# Tuning a nanobody against TonB

The target is the energy transducer TonB from Leeuwenhoekiella.

Target sequence: MKKLFVIALLIFFGNTYAQEGITVSGNALSIREIPPVWPGCSGSEAEKKACFKKQLVNHVVTNFRFPEGYKKGTVKEPVIVDFVINEEGKPQILGVKGGTKPLQEEAKRNIMAIPQMTPGQAGGKPRAIKYSMPFTF

Starting nanobody, numbered sequentially along the chain: QVKLEESGGGLVQAGGSLRLSCAASGSIFSGAIMGWFRQAPGKEREFVADINSVTGITYYADSVKGRFTIYRDNYKNTVYLQMNSLKPEDTAVYYCNAHYRIGGQEYWGQGTQVTVSS

Co-folded model of the target and the binder:
């Protein structure tokens, strides 16, 4: 039995299927929200969502750079970046916490390098979509 | 469910070599950073080496640079640690580790003992 539960709790929390561990913030239950579309993603809404998560993970992993002099294994605390993809489809930082200041700066730089997207929508209008993203080192 | 399974540990004389393997089973680790930590008795677990599974970029602890090489199999979720010129100081339990740069998920294997005799 158990409770452990087979269920990959979630996205971006160590499940290898689909970018588990990235928290998407939005108001999906009260107004139909259409998430941003990463350049080159296409297909159904489900396919575009899966493609977005895949592209975001790939972006972060391929563009991350450790600060000069950083020694691996010395910082256990994740950096949490809160950001939006705004009404123009561009990333904007809302806040950052955790880790060290050099790691916070790199996490922010990485997010700000996200390419412009088709913005999210709600009620037929462009809408900023919020994300909360833990970085680990 | 993700599981990491280490193999290749054992007893070896100083100056010798071993190759550790870490196979991930269950879910696929696309985009994961996989590597090795070690822990000697009475000491804190320390970083040894890792590899970014997408870029192939590697990092090594200063104490193992030039002696250890980390690499992965392009067709499997398996990472290897080639350990050459082993020293008694390398004696430890070696743990495979996998994590994503984002998402906070981290996985550990059960560990494999490496003992280097003088």
């Amino acid at each position: 039995m158990k409770k452990l539960f087979v269920i990959a709790l979630l996205i971006f929390f160590g499940n290898t299927y689909a970018q588990e561990g990235i928290t998407v913030s939005g108001n999906a239950l009260s107004i139909r929200e259409i998430p941003p579309v990463w350049p080159g993603c296409s297909g159904s809404e489900a396919e575009k969502k899966a493609c977005f998560k895949k592209q975001l993970v790939n972006h972060v992993v391929t563009n991350f750079r450790f600060p000069e002099g950083y020694k691996k294994g010395t910082v256990k605390e994740p950096v949490i970046v809160d950001f939006v993809i705004n009404e123009e489809g561009k990333p904007q930082i809302l806040g950052v916490k955790g880790g060290t200041k050099p790691l916070q700066e790199e996490a922010k730089r990485n997010i700000m390098a996200i390419p412009q997207m088709t913005p999210g929508q709600a009620g037929g209008k462009p809408r900023a979509i919020k994300y909360s993203m833990p970085f680990t080192f | 469910q993700v599981k990491l399974e280490e193999s290749g540990g054992g007893l070896v004389q100083a100056g010798g070599s071993l190759r550790l393997s870490c196979a991930a089973s269950g879910s696929i680790f696309s985009g994961a950073i996989m590597g090795w930590f070690r822990q000697a008795p009475g000491k804190e677990r320390e970083f040894v080496a890792d590899i970014n599974s997408v870029t192939g970029i590697t990092y090594y602890a200063d104490s193992v640079k030039g002696r250890f090489t980390i690499y992965r199999d392009n067709y499997k979720n398996t990472v290897y640690l080639q350990m050459n010129s082993l020293k008694p100081e390398d004696t430890a339990v070696y743990y495979c580790n996998a994590h994503y740069r984002i998402g906070g998920q981290e996985y550990w294997g059960q560990g494999t003992q490496v003992t280097v005799s003088s």

None of these binders has been made or tested, so every structure and binding effect here is a prediction.

## 1. Q105E

This swap in the binder's CDR3 is predicted to be advantageous. Gln105 has no lasting contact with TonB, whereas the negatively charged Glu105 forms a salt bridge with Lys53 on a target helix. The pose also shifts, and the binder's Ile33 comes to rest against the target's Val61, so the gain may reflect both charge pairing and the new fit. Q105E is carried forward.

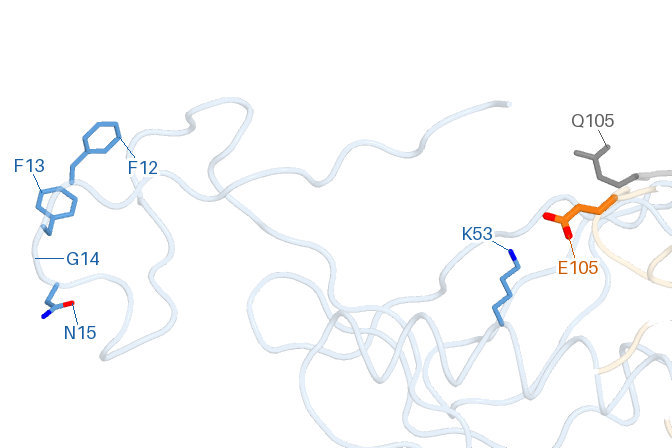
Q105E near the target's Lys53, with the old side chain in gray, the new one in orange and target residues in blue. In every panel, a dashed line is a polar contact in that particular model; the text counts only contacts that most of the models share.

## 2. N52Y

Predicted binding is much weaker than for the best design so far. In CDR2, Asn52 hydrogen bonds to the backbone of the target's Val61. With tyrosine here, no reliable binding pose emerges. A large ring probably cannot fit where the compact amide approaches the helix, and Asn52 stays.

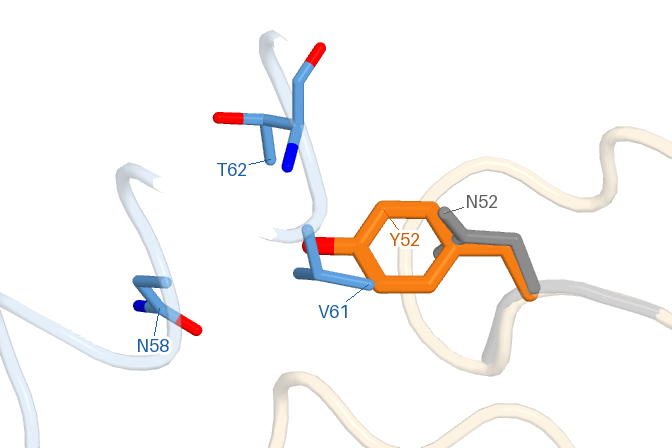
N52Y overlaid on the earlier pose, beside the target's Asn58, Val61 and Thr62.

## 3. G103N

This mutant is predicted to be highly damaging. The backbone of Gly103, in CDR3, hydrogen bonds to the backbone of Pro134 in a target strand, and the asparagine version has no trustworthy pose. Glycine's lack of a side chain and its flexibility may be what allow the chains to meet so closely.

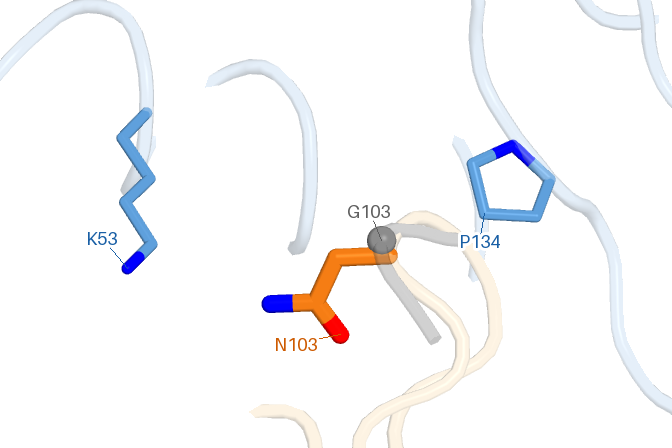
G103N overlaid on the earlier pose, with the target's Lys53 and Pro134.

## 4. D50E

Predicted binding is improved. Asp50 in CDR2 forms a salt bridge with Lys72 in a target loop. Glutamate, one carbon longer, keeps that bridge and also packs against the lysine. The added contact seems to outweigh the loss of a hydrogen bond between the binder's Tyr100 backbone and the target's Thr136. This becomes the best design so far.

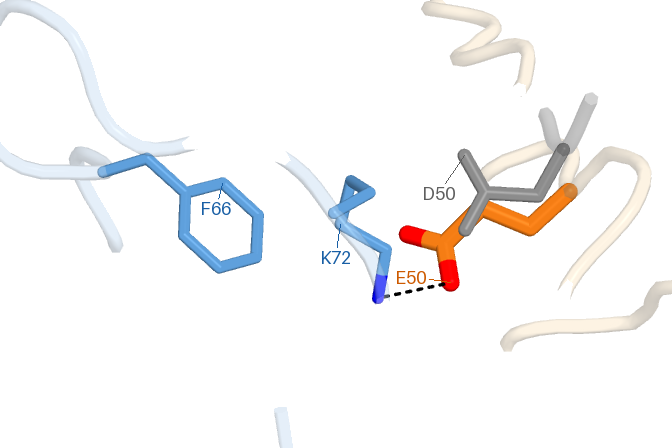
D50E next to the target's Phe66 and Lys72.

## 5. E50D + V54L + E106Q

Together, these swaps make predicted binding stronger. Position 50 returns to aspartate, keeping the salt bridge to the target's Lys72 but giving up the packing. In CDR2, Val54 contacts only the target's Val61, while the longer Leu54 spreads over Asn58, Val61 and Thr62. Position 106 in CDR3 just grazes the target's Thr136 as either glutamate or glutamine.

Elsewhere, the binder's Phe29 and Thr55 gain contacts with the target's Lys53 and Thr62, respectively. Broader coverage of the helix is a plausible explanation, though no single swap can take the credit. All three are carried forward.

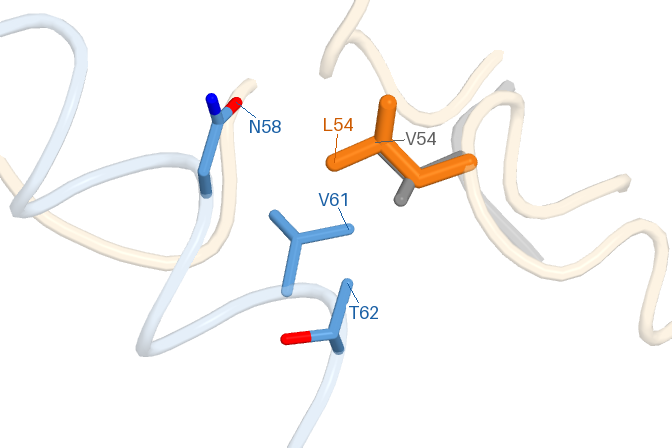
V54L against the target's Asn58, Val61 and Thr62.

## 6. L54T + I102F + G104R

Predicted binding is sharply reduced, and the mutant finds no convincing pose. Threonine shortens the binder's Leu54, which covers the target helix. Phenylalanine enlarges Ile102, a CDR3 residue nestled among the target's Leu56, Val60, Met133 and Phe135. Arginine adds bulk and charge at Gly104, which only brushes the target's Pro134 and Thr136. Any of these could spoil the fit.

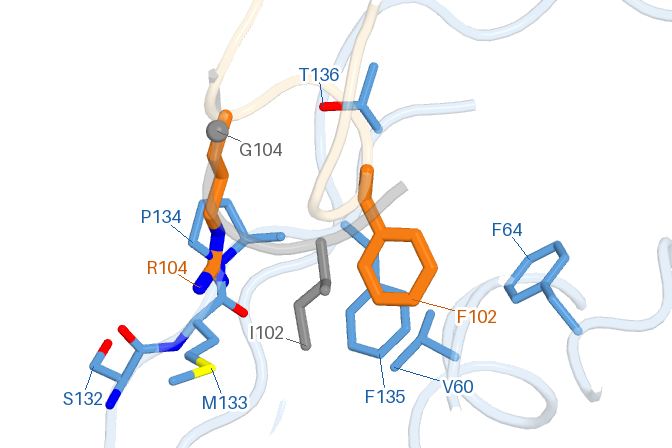
I102F and G104R overlaid on the earlier pose, with the target's Val60, Phe64 and Ser132 through Thr136.

## 7. D50T + T55S + R101N

This combination is predicted to be very damaging, with no dependable pose. It removes the charge that pairs the binder's Asp50 with the target's Lys72 and trims Thr55, which rests on the target's Thr62.

It also shortens Arg101 in CDR3. That arginine lies against the target's Val60, Phe64 and Phe66 and hydrogen bonds to the backbone of Thr136, despite sitting near the like-charged Lys72. Asparagine probably cannot span the same surface, but its effect cannot be separated from the others.

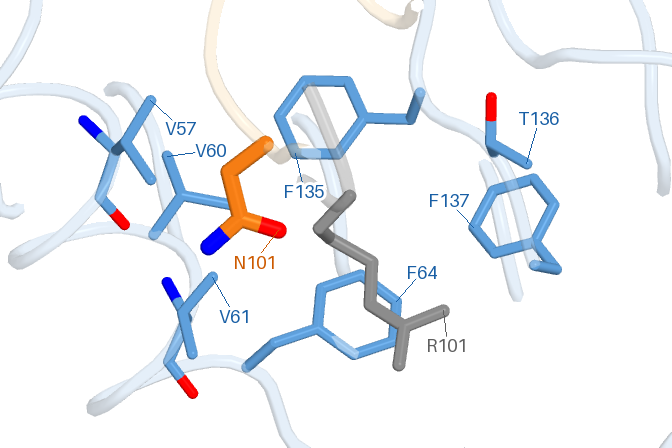
R101N overlaid on the earlier pose, among target residues including Val60, Phe64 and Thr136.

## 8. N52F

Predicted binding is far weaker, and the pose is uncertain. Phenylalanine cannot make the side-chain hydrogen bond that the binder's Asn52 offers to the backbone of the target's Val61. Since tyrosine fares similarly, the trouble likely lies in the bulky ring or the missing amide, whether or not a hydroxyl is present.

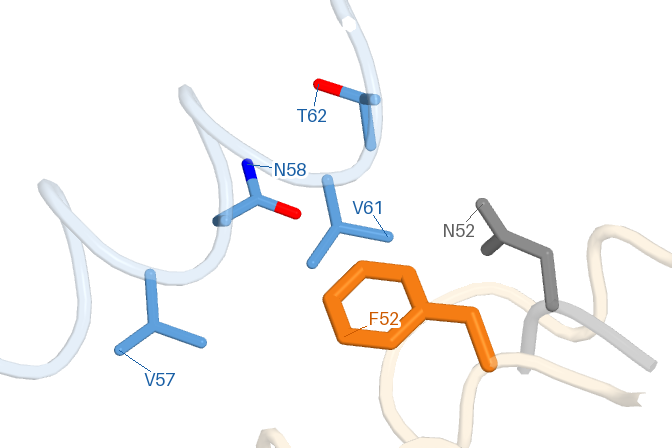
N52F beside the target's Val57, Asn58, Val61 and Thr62.

## 9. R101Q + I102N + G104Y

These CDR3 swaps greatly reduce predicted binding and leave no credible pose. Glutamine lacks the reach of Arg101 across the target's Val60, Phe64 and Phe66. Asparagine puts a polar amide where Ile102 meets hydrophobic target residues, and tyrosine adds a ring at the barely engaged Gly104. Losing nonpolar contact is a reasonable suspect, though the blame cannot be divided.

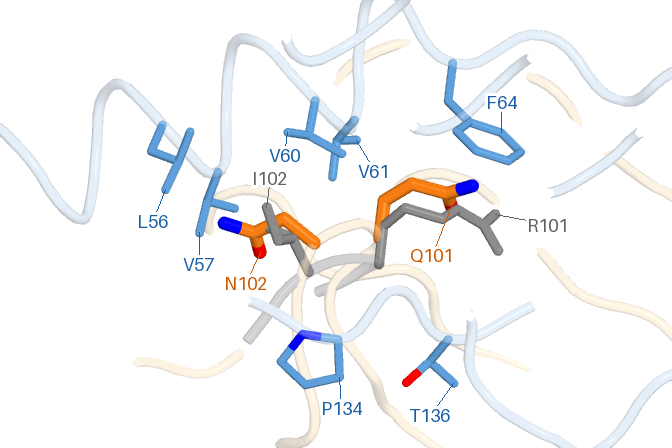
R101Q and I102N overlaid on the earlier pose, near target residues including Leu56, Val60, Phe64 and Thr136.

## 10. G103S

Even this small swap is predicted to be severely damaging. Ser103 loses glycine's backbone hydrogen bond to the target's Pro134 and makes no stable contact in its place. The binder's Phe29, Ile33 and Tyr100 also let go of the target helix. New contacts from the binder's His99 to the target's Thr136 and Phe137, and from Arg101 to Thr136, apparently do not compensate. As with asparagine, adding a side chain seems to disturb how CDR3 sits.

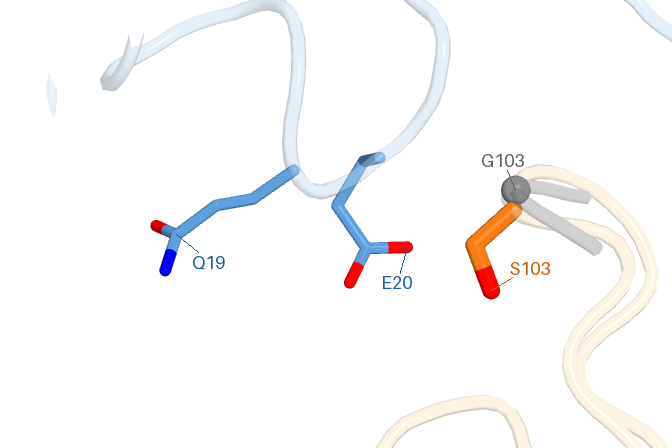
G103S with the old binder overlaid on the new pose, showing the target's Gln19 and Glu20.

## 11. Y59R

Predicted binding drops steeply with this CDR2 swap. Tyr59 packs against Phe66 and Lys72 in the target's loop, where its ring suits both an aromatic neighbor and the carbon chain of a lysine. The arginine mutant has no reliable pose. It gives up the ring and would bring positive charge near the target's Lys72, either of which could hurt.

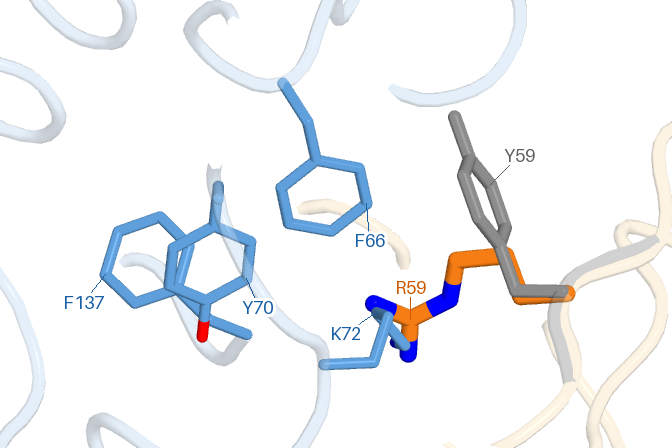
Y59R overlaid on the earlier pose, with the target's Phe66, Tyr70, Lys72 and Phe137.

## 12. Y59S + R101M + G103L

Predicted binding is much weaker for this mutant. Ser59 still touches the target's Lys72 but loses Phe66. Met101 keeps arginine's packing and the backbone pairing with the target's Thr136, adds Phe135 and avoids the charge clash with Lys72, but drops the other hydrogen bond to Thr136. Leu103 trades the backbone bond to the target's Pro134 for packing on Lys53 and Val57.

The binder's Phe29, Leu54 and His99 lose contacts too. Added hydrophobic packing does not appear to repay these losses, although methionine alone remains untested.

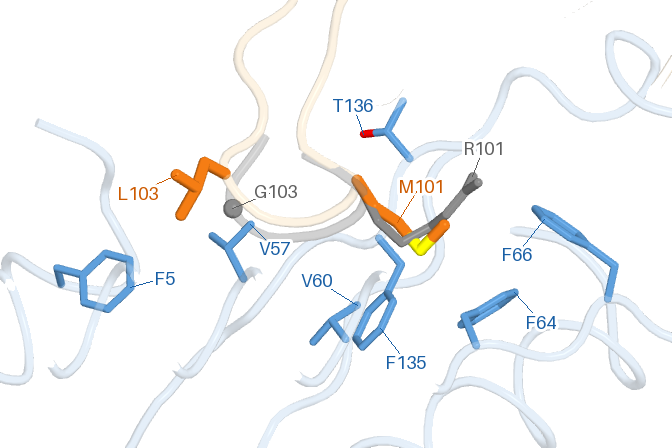
R101M and G103L among target residues including Val57, Val60, Phe64, Phe66, Phe135 and Thr136.

## 13. L54E + Y59F + Y100F

The trio is predicted to be strongly damaging, and no clear pose is found. Glutamate places a charge where the binder's Leu54 covers the target's Val61 and its neighbors. The other swaps remove hydroxyls from Tyr59 and from Tyr100, a CDR3 residue that leans on the target's Val57. The change at 54 is chemically the most drastic, but the milder two cannot be cleared.

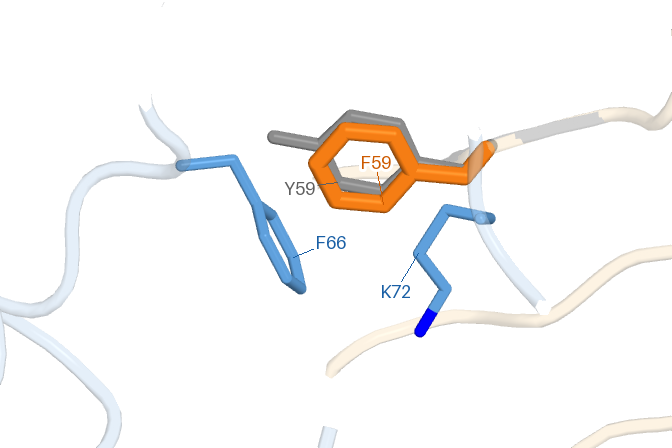
Y59F overlaid on the earlier pose, beside the target's Phe66 and Lys72.

## 14. Y59L

Predicted binding is greatly reduced. Leu59 keeps neither of tyrosine's contacts with the target's Phe66 and Lys72. The pose moves, and the binder's His99 loses its contact with the target's Thr136. Leucine is uncharged, so taken with the arginine result, this suggests that the site depends on tyrosine's shape and reach.

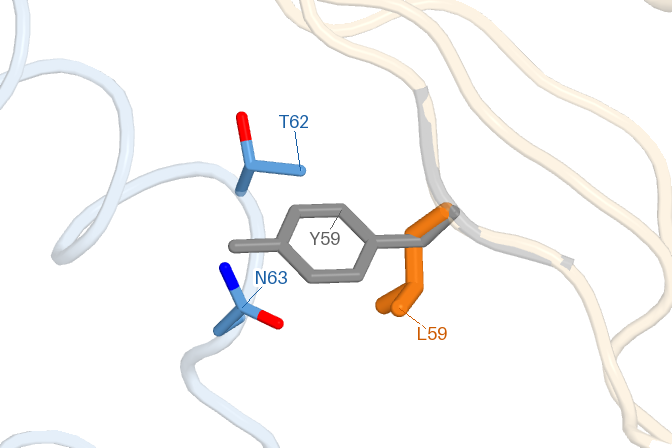
Y59L with the old binder overlaid on the new pose, showing the target's Thr62 and Asn63.

## 15. I102F

On its own, this swap is predicted to be highly damaging. The binder's Ile102 fits between Leu56 and Val60 on the target's helix and Met133 and Phe135 on its strand. Phenylalanine is also hydrophobic, yet yields no trustworthy pose, perhaps because its rigid ring is too large for the space.

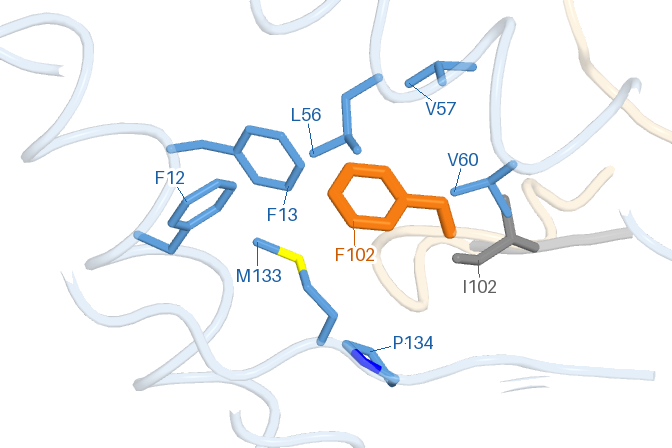
I102F near target residues including Leu56, Val57, Val60, Met133 and Pro134.

## 16. I102A

Predicted binding is far weaker here as well. Ala102 still touches the target's Val60 and Met133 but no longer reaches Leu56 or Phe135. With both a larger and a smaller side chain faring poorly, the pocket seems to call for something close to isoleucine in size and shape.

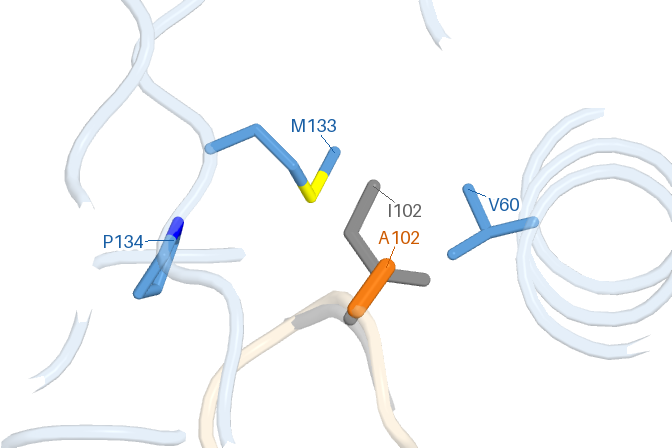
I102A with the old binder overlaid on the new pose, showing the target's Val60, Met133 and Pro134.

## 17. L54A

This swap cuts predicted binding substantially and leaves the pose in doubt. Alanine's methyl group is unlikely to cover the target's Asn58, Val61 and Thr62 as Leu54 does. Valine holds a contact here in earlier designs, so the position probably needs a hydrophobic side chain larger than alanine.

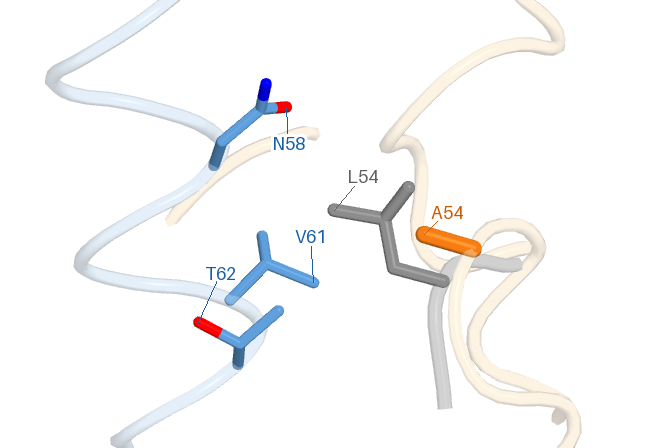
L54A overlaid on the earlier pose, facing the target's Asn58, Val61 and Thr62.

## 18. N52T + Y59K + Y100F

Predicted binding is much reduced, with no dependable pose. Threonine may be too short to reproduce Asn52's hydrogen bond to the target's Val61 backbone. Lysine replaces the Tyr59 ring with a positive charge near the target's Lys72, while Phe100 keeps a ring that could still meet the target's Val57. Positions 52 and 59 are each sensitive in single mutants, making them the likelier causes.

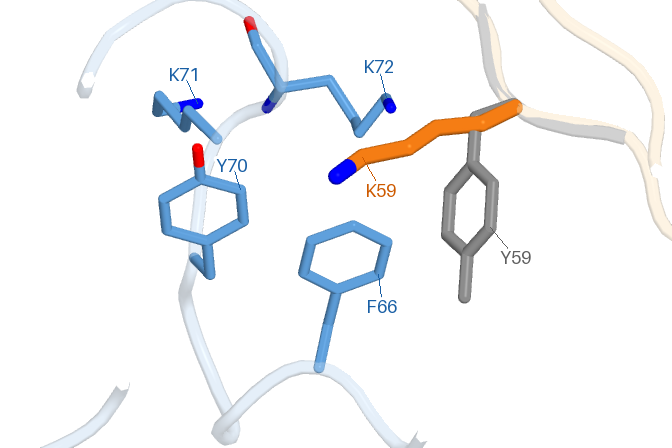
Y59K overlaid on the earlier pose, with the target's Phe66, Tyr70, Lys71 and Lys72.

## What this target wants

The best design overall is mutant 5, which differs from the start by V54L + Q105E + E106Q. Its predicted binding is much stronger than the starting nanobody's, and its interface is modelled with confidence.

Final sequence: QVKLEESGGGLVQAGGSLRLSCAASGSIFSGAIMGWFRQAPGKEREFVADINSLTGITYYADSVKGRFTIYRDNYKNTVYLQMNSLKPEDTAVYYCNAHYRIGGEQYWGQGTQVTVSS

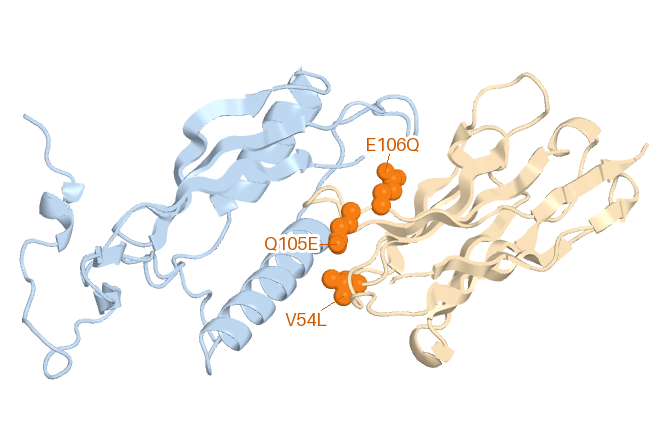
The final complex, with the target in pale blue, the binder in pale orange and side chains that differ from the start as orange spheres.

The predictions favor a CDR3 that fits closely between the target's helix and strand. That means isoleucine at 102 for the hydrophobic pocket and glycine at 103 for the backbone bond to the target's Pro134. The binder's Arg101 supplies both packing and hydrogen bonds, though it is only ever changed alongside other residues.

In CDR2, the predictions favor a compact asparagine at 52 to bond with the target's Val61 backbone, a medium-sized hydrophobic residue such as leucine at 54 to cover the helix, and tyrosine at 59 against the target's Phe66 and Lys72.

They also favor acidic partners for the target's lysines: Glu105 for Lys53, aspartate or glutamate at 50 for Lys72, and the framework's Asp62, never varied here, for Lys71. The swaps to avoid, by these predictions, are rings at binder positions 52 and 102, alanine at 54 or 102, a side chain at 103, and the loss of the aromatic ring at 59.